# Reshaping a Minibinder for a Fido Domain-Containing Protein

The surface covered by the binder is built mostly from helices of the target, a Fido domain-containing protein from the Patescibacteria group. It is greasy in the middle and positively charged around much of its edge. Every structure and every binding outcome described here was computed, not measured.

Target sequence: MGSDIATLGINNNYSLSFLLANVGAEVERMLNWLQKRDEEQVGRSLARALDLLDRALALNISPGARRELFRLHEVICGQVYNPTLYNVAPETLSKYFLPFALFSRKHS

Starting binder sequence: MLILLQSLEQHGKSGDGWEIPDDVDEYTKEDIEYALKFVKEFKEEFSKAIKEGDEEDEYAEYKDDYDEEVLNFYIEMLELIIKKLN

The two are predicted to dock like this:
Amino acid sequence: MGSDIATLGINNNYSLSFLLANVGAEVERMLNWLQKRDEEQVGRSLARALDLLDRALALNISPGARRELFRLHEVICGQVYNPTLYNVAPETLSKYFLPFALFSRKHS
Amino acid sequence: MLILLQSLEQHGKSGDGWEIPDDVDEYTKEDIEYALKFVKEFKEEFSKAIKEGDEEDEYAEYKDDYDEEVLNFYIEMLELIIKKLN
């Protein structure tokens, strides 16, 4: 185990924010390809988004944060495979990622 | 925890409505206190970004979604939830 992350305040959130900001970038690309009905590019962007999200789930995060990331995983997959499951507009999903992008920029 | 306040489970809604999640009792006090800290930090940083940025900044698109009154409302609701969980 490396240094104690807790003594650095929100350092675990900095890593989470960075990963979620990048998930957001891939989700934006995915949603654009969905509009263009390019299934191959949708699949590529989705795969990259979910890989980044899996890396976020590997961080030492709270049970509540972990539960929320599983839900986010379901919502993202739902955009592609079952769009009526959550009825989450693409704009709402994009808005979700903005705080993480801002925090990642400030603390990187 | 900011995730909790912007519930991705809102049925039929598109855009920027805010509702306290129906499952708020499933979260610990520590989860909500963490979310409160996060929203307070976000409010401060977002306000600076909007005030000092130009209209082409990627954050300007969301200025009505995260204005100070909205973020203050989130903070007040989180504080009420913390009291409820005590």

On the target, L98, P99, F100, L102 and F103 form the greasy center, while R67, K95, R105 and K106 supply positive charge. The binder is an 86-residue helical minibinder. The starting design could not be placed on the target reliably, so its contacts are unknown. It was the first baseline; a mutant replaced it only if predicted to bind better.

## 1. G12Y, Y59L and Y66D

This design changed three binder residues: G12 in a loop, Y59 in helix 3 and Y66 in a later loop. None had a dependable contact in the baseline. Next to the baseline, the triple mutant was predicted to bind worse, and the baseline stood. The mutant had no reliable placement either. Two aromatic side chains were lost together, which may have cost greasy surface, but the mutations cannot be separated.

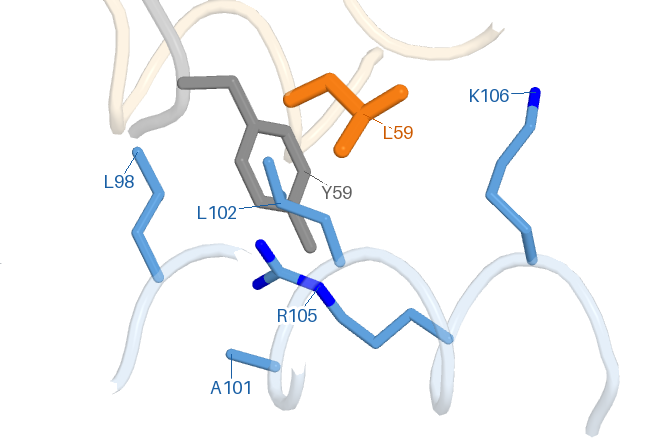
Close-up of Y59L, with the old side chain gray, the new one orange and target residues L98, A101, L102, R105 and K106 blue. In every panel, a dashed line is a polar contact in that particular model; only those that persist from model to model count as bonds in the text.

## 2. A49G

A49 lies in binder helix 2, and the baseline gave no trustworthy contact for it. The mutation removed its methyl group. On this prediction, A49G would make binding weaker, so it was dropped. No reliable contacts emerged. Glycine makes helices more flexible, so the likeliest cost was to the binder's own helix.

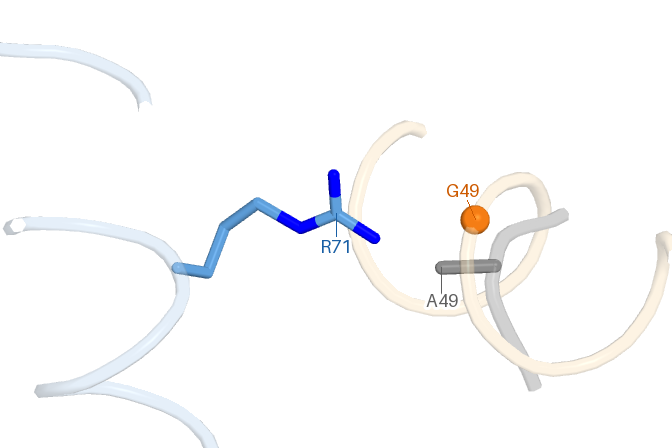
Close-up of A49G, with the old binder laid onto the new pose and target residue R71 shown.

## 3. E26Q, E41D and Y62V

Here the binder mutations fell at E26 in a loop, E41 in helix 2 and Y62 in another loop. What the old side chains touched was unknown. Probably, the three together left the binder binding the target less tightly, and the baseline was kept. The new contacts were equally uncertain. E26Q removed a negative charge facing a target rich in positive ones, a plausible but unproven contribution.

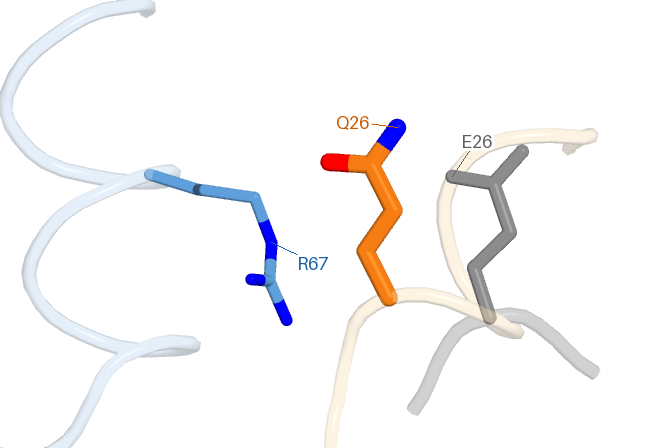
Close-up of E26Q beside target residue R67.

## 4. F38Y

F38 sits in binder helix 2, again without a dependable baseline contact. The mutation kept the aromatic ring and added a hydroxyl. Against the baseline, F38Y likely lost on binding, and it was not carried forward. The mutant's placement was also unreliable. One inference is that the added polar group was unwelcome in greasy surroundings.

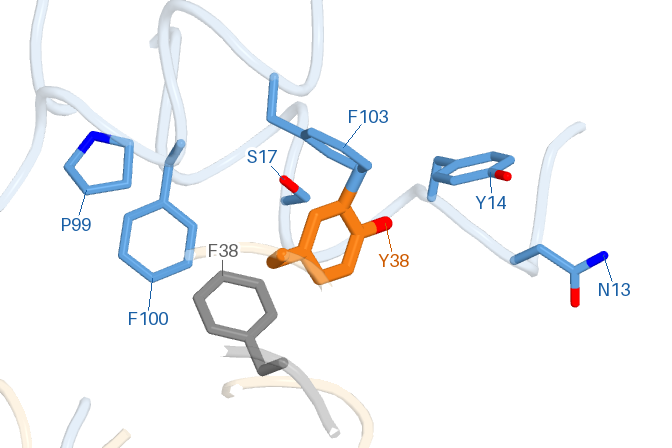
Close-up of F38Y with target residues N13, Y14, S17, P99, F100 and F103.

## 5. F46L

F46 is also in binder helix 2, and its baseline contacts were unresolved. Leucine is greasy too, but smaller and not aromatic. Relative to the baseline, F46L was predicted to make a poorer binder of the target, so F46 stayed. No trustworthy contacts appeared for L46. The smaller side chain may simply have offered less surface to bury.

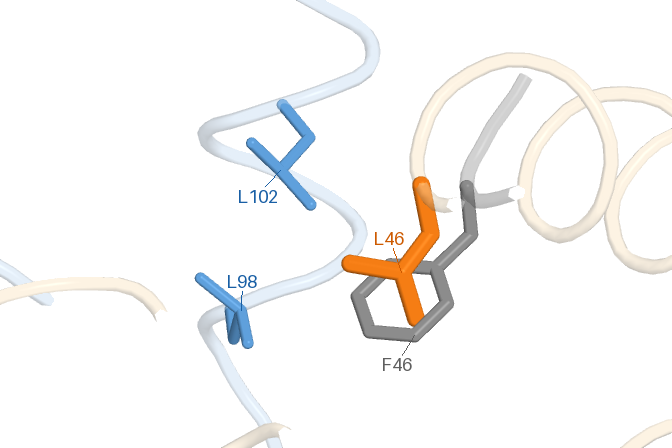
Close-up of F46L with target residues L98 and L102.

## 6. E45K

This single mutation, next to F46 in binder helix 2, swapped a negative charge for a positive one. E45 had no dependable contact beforehand. Carrying E45K, the binder was predicted to bind worse than the baseline, which remained in place. K45 had no reliable contact either. Repulsion from the target's lysines and arginines is a likely reason.

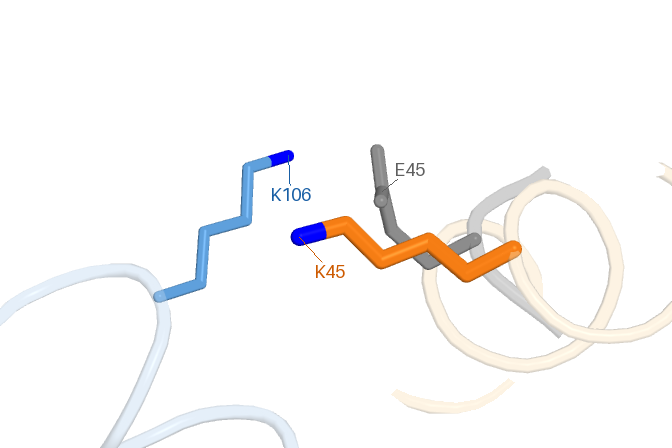
Close-up of E45K, with the old binder laid onto the new pose and target residue K106 shown.

## 7. I3L, L4K and Y59H

Two of these binder mutations were in helix 1 and the third in helix 3. The baseline again offered no reliable contacts. Next to it, the triple mutant was predicted to bind worse and was set aside. Its own contacts stayed unclear. L4K put a charge where a greasy side chain had been, which might have hurt, but nothing isolates it from the other two.

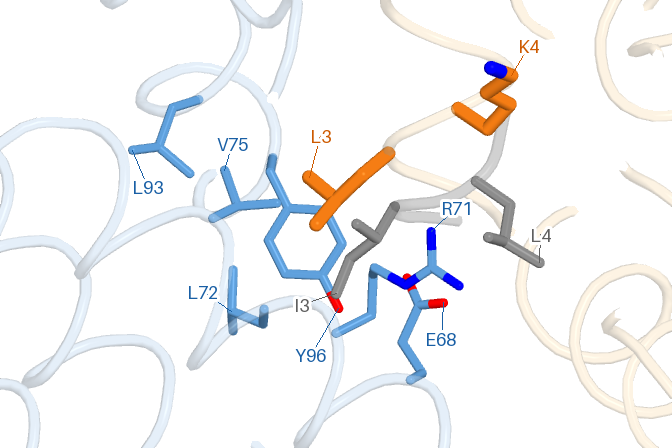
Close-up of I3L and L4K, with the old binder laid onto the new pose and target residues E68, R71, L72, V75, L93 and Y96 shown.

## 8. L5F, Q6M and Y34E

L5 and Q6 lie in binder helix 1, Y34 in helix 2. None had a known contact in the baseline. On this prediction, the three mutations together would make binding much stronger, and this design became the new baseline.

The binder could now be placed with confidence. Yet F5 and M6 had no lasting contact with the target, and E34 only grazed target S62. The direct contacts therefore do not explain the large gain, nor show which mutation mattered.

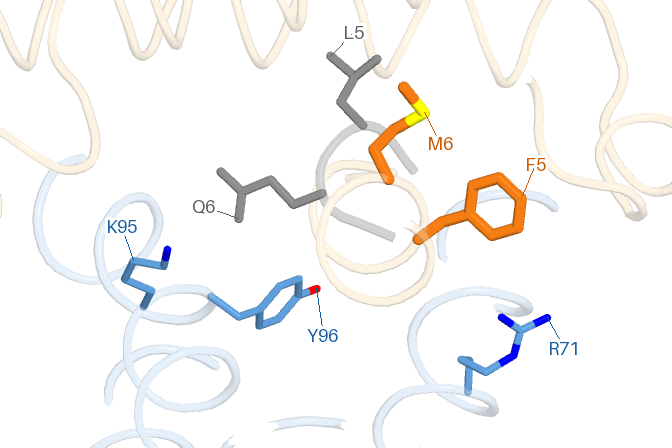
Close-up of L5F and Q6M with target residues R71, K95 and Y96.

## 9. L8V, H11L and K37W

L8 and H11 are in binder helix 1, K37 in helix 2. None held a lasting contact with the target in the baseline. Probably, the three mutations left the binder binding the target less tightly, and they were discarded.

W37 made only a slight contact with target N13. The pose shifted: binder I3, F5 and M6 gained contacts with target E68, P99 and Y96 respectively, while E45 lost F103. The new contacts evidently did not compensate, though the reason is unclear.

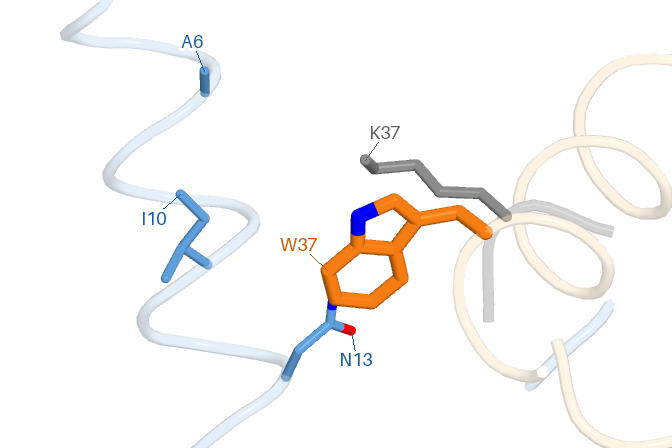
Close-up of K37W with target residues A6, I10 and N13.

## 10. F46L

The mutation at F46 was tried again, now on a baseline with a reliable pose, in which F46 lay against target L98 and L102. Against the baseline, F46L likely lost on binding, and F46 was retained.

L46 kept only a light touch on L102. As the pose shifted, binder M1 gave up L16, A65 and F100; its backbone instead hydrogen-bonded to E68. L2 and I3 moved against E68 and R71. The smaller side chain probably filled the greasy patch less well.

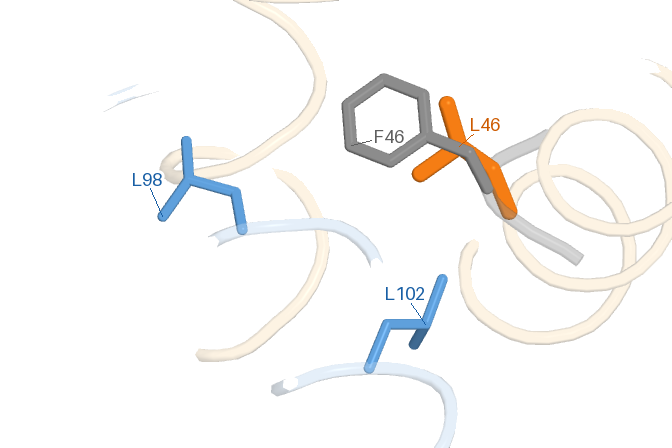
Close-up of F46L with target residues L98 and L102.

## 11. F38K, F46W and Y62W

All three binder residues were in contact with the target. F38 met P99, F100 and F103; F46 met L98 and L102; and Y62, in a loop, met K95 and L98. Relative to the baseline, the triple mutant was predicted to be a far poorer binder of the target, and the baseline stayed.

The reliable placement was lost, so no new contacts can be read. F38K put a positive charge in a greasy pocket, a likely contributor, but the two tryptophans may share the blame.

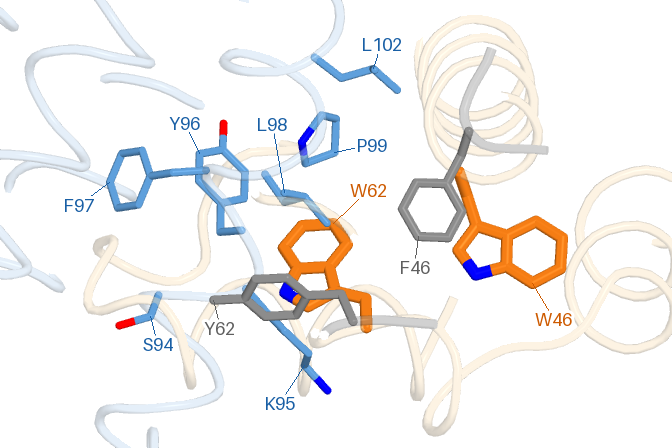
Close-up of Y62W and F46W, with the variant laid onto the earlier pose and target residues S94, K95, Y96, F97, L98, P99 and L102 shown.

## 12. E9A, Y27K and Y59F

E9, in binder helix 1, had no lasting contact. Y27, in a loop, rested against target R67, and Y59, in helix 3, against L98, L102 and R105. Carrying all three mutations, the binder was predicted to bind worse than the baseline, which was kept.

F59 retained all three of Y59's contacts, and A9 lightly touched T92. K27 lost R67, and binder D23 lost its salt bridge with target R71. Like charges at K27 and R67 may have repelled each other.

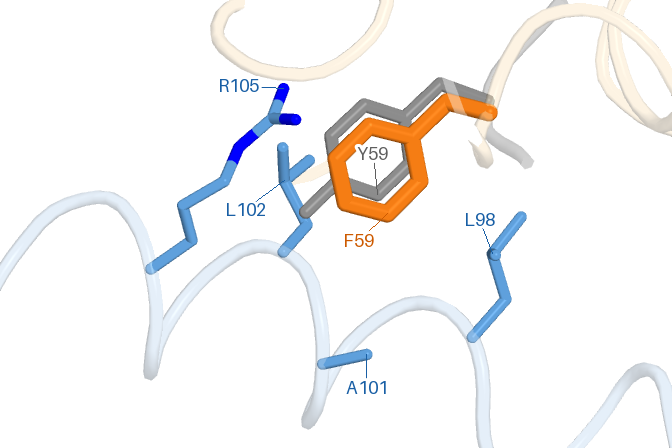
Close-up of Y59F with target residues L98, A101, L102 and R105.

## 13. M1L, Y27H and F42Y

Binder M1 touched target L16, A65 and F100; Y27 touched R67; and F42, in helix 2, lay against P99, L102 and F103. Next to the baseline, the triple mutant was predicted to bind much worse, and it was rejected.

With no trustworthy pose, the new contacts are unknown. F42Y added a polar hydroxyl among greasy target residues, which may have contributed, but the bundle hides each mutation's share.

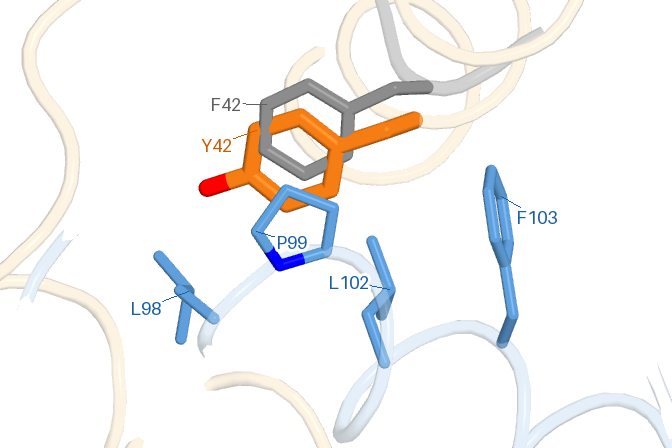
Close-up of F42Y, with the variant laid onto the earlier pose and target residues L98, P99, L102 and F103 shown.

## 14. H11E, F38V and Y59I

H11 had no lasting contact. F38 sat against target P99, F100 and F103, and Y59 against L98, L102 and R105. On this prediction, the three mutations would make binding much weaker, so none was adopted.

The binder again lost its dependable placement. Two aromatic side chains had become smaller aliphatic ones, probably sacrificing contact area, although H11E was never tested apart from them.

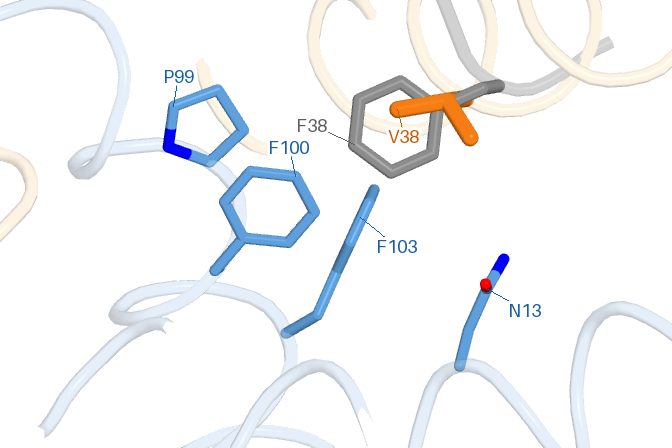
Close-up of F38V, with the variant laid onto the earlier pose and target residues N13, P99, F100 and F103 shown.

## 15. M1F

M1, at the start of the binder, touched target L16, A65 and F100. This time it was mutated alone. Probably, M1F left the binder binding the target just as tightly, and the baseline was unchanged.

F1 lay against Y96, and its backbone hydrogen-bonded to E68. The pose shifted, bringing binder L2 to E68 and F5 to T92. One set of contacts seems to have replaced another.

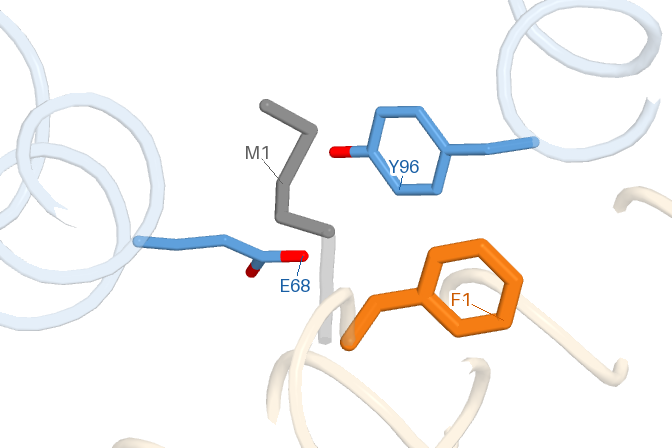
Close-up of M1F, with the old binder laid onto the new pose and target residues E68 and Y96 shown.

## 16. D67S

D67 lies in a binder loop and had no lasting contact with the target. The mutation exchanged its negative charge for a small polar side chain. Against the baseline, D67S likely won on binding, and it was carried forward as the new baseline. S67 had no lasting contact either, so the interface does not explain the gain.

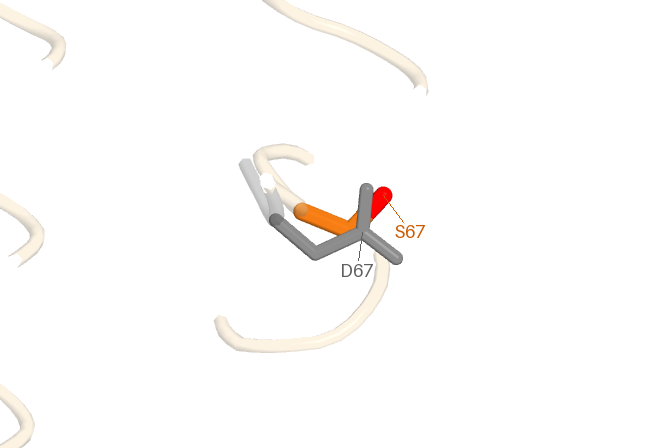
Close-up of D67S, where no target residue is close enough to be drawn.

## 17. I3L, E9I and K37E

I3, in binder helix 1, only brushed target E68. E9, in the same helix, and K37, in helix 2, had no lasting contacts. Relative to the baseline, the triple mutant was predicted to be a better binder of the target, and it became the new baseline.

I9 now lay against T92, K95 and Y96, while L3 lightly touched E68, V75 and Y86. E37 stayed out of contact. The pose shifted: M6 met T92 and Y96, and Q10's side chain hydrogen-bonded to the backbone of N87. M1 lost L16 and F100, and E26 lost a backbone hydrogen bond to R67. The greasy I9 contacts offer a likely reason, though the mutations were not separated.

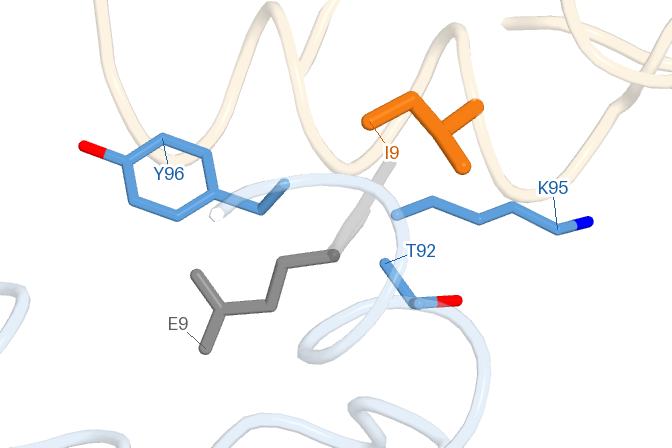
Close-up of E9I, with the old binder laid onto the new pose and target residues T92, K95 and Y96 shown.

## 18. E26D, F46L and D65E

In the baseline, binder E26 formed a salt bridge with target R71, F46 lay against L98 and L102, and D65, in a loop, contacted K95 and formed a salt bridge with it. Carrying the three mutations, the binder was predicted to bind worse than the baseline, which was kept.

E65 preserved the K95 salt bridge, but D26 only grazed R67 and L46 kept L102 alone. Y62's side chain gained hydrogen bonds to the backbones of L98 and L102 but left K95. E61 reached L98, Y59 lost it, and E45 lost L102. The shorter D26 and smaller L46 probably both cost contact.

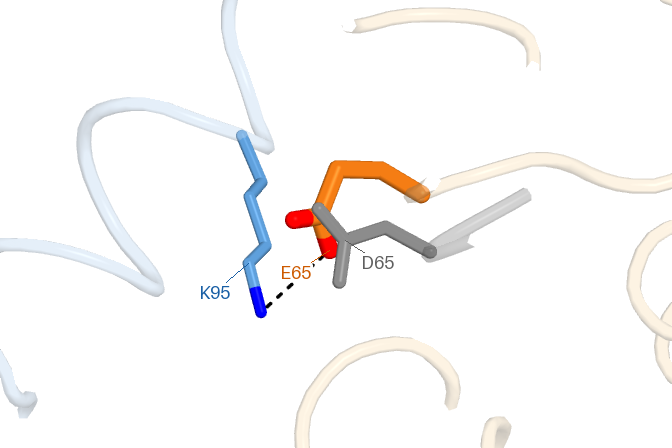
Close-up of D65E with target residue K95.

## 19. Q10F, E34F and E68D

Binder Q10 contacted target T92 and hydrogen-bonded to the backbone of N87. E34 only grazed S62, and the binder's own E68, in helix 4, had no lasting contact. Next to the baseline, the triple mutant was predicted to bind better, and it was carried forward.

F10 lay against V88 and T92, and F34 against N13 and Y14; D68 stayed out of contact. In the shifted pose, E26 exchanged its R71 salt bridge for one with R67, and also met P63 and G64. F5 lost Y96 and M6 lost T92. The two new aromatic side chains probably helped by adding contact area, but their shares are unknown.

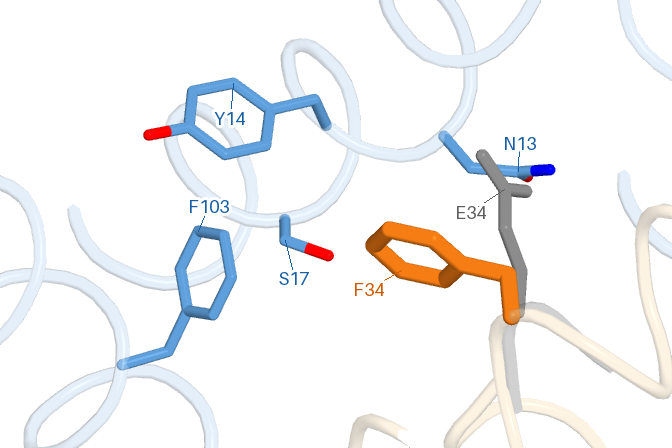
Close-up of E34F, with the old binder laid onto the new pose and target residues N13, Y14, S17 and F103 shown.

## The best design

The design from the last round was the overall best, predicted to bind far better than the starting design.

Final binder sequence: MLLLFMSLIFHGKSGDGWEIPDDVDEYTKEDIEFALEFVKEFKEEFSKAIKEGDEEDEYAEYKDDYSDEVLNFYIEMLELIIKKLN

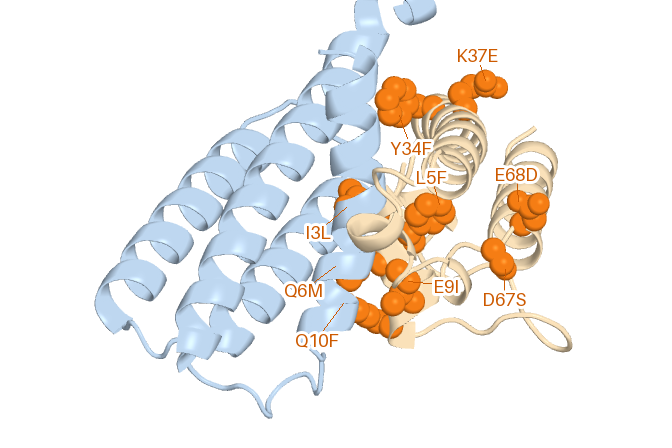
The whole final complex, with the target pale blue, the binder pale orange and the side chains that differ from the start shown as orange spheres.

## What this target wants from a binder

The predictions favor an aromatic core on binder helix 2. F38, F42 and F46 covered the target's greasy patch from L98 to F103. The evidence is firmest at F46, where leucine alone was predicted to be worse on two different baselines, and at F38, where tyrosine alone was. Other replacements at these positions, and F42Y, also fared badly, but only in company.

Y59, Y62 and Y66 extended this surface over L98 and its neighbors. Every design that changed one of them was predicted to be worse, yet never with that change alone, so keeping these tyrosines is prudent rather than proven.

Around the rim, the target favors negative charge. In the final model, D23 and E26 paired with R67, E45 with K106, and D65 with K95. Reversing the charge at E45 was unfavorable by itself; the evidence at E26 comes only from bundles.

Helix 1 seems to suit greasy side chains at I9 and F10, which met K95, V88 and T92, and F34 added contact with N13 and Y14. These arrived in favorable bundles, so their individual value remains open.

The predictions advise against shrinking F46, adding a hydroxyl to F38, placing positive charge at position 45, or putting glycine at A49. They also show the limits of reading contacts alone: D67S was favored without touching the target, and M1F rearranged contacts with no predicted gain.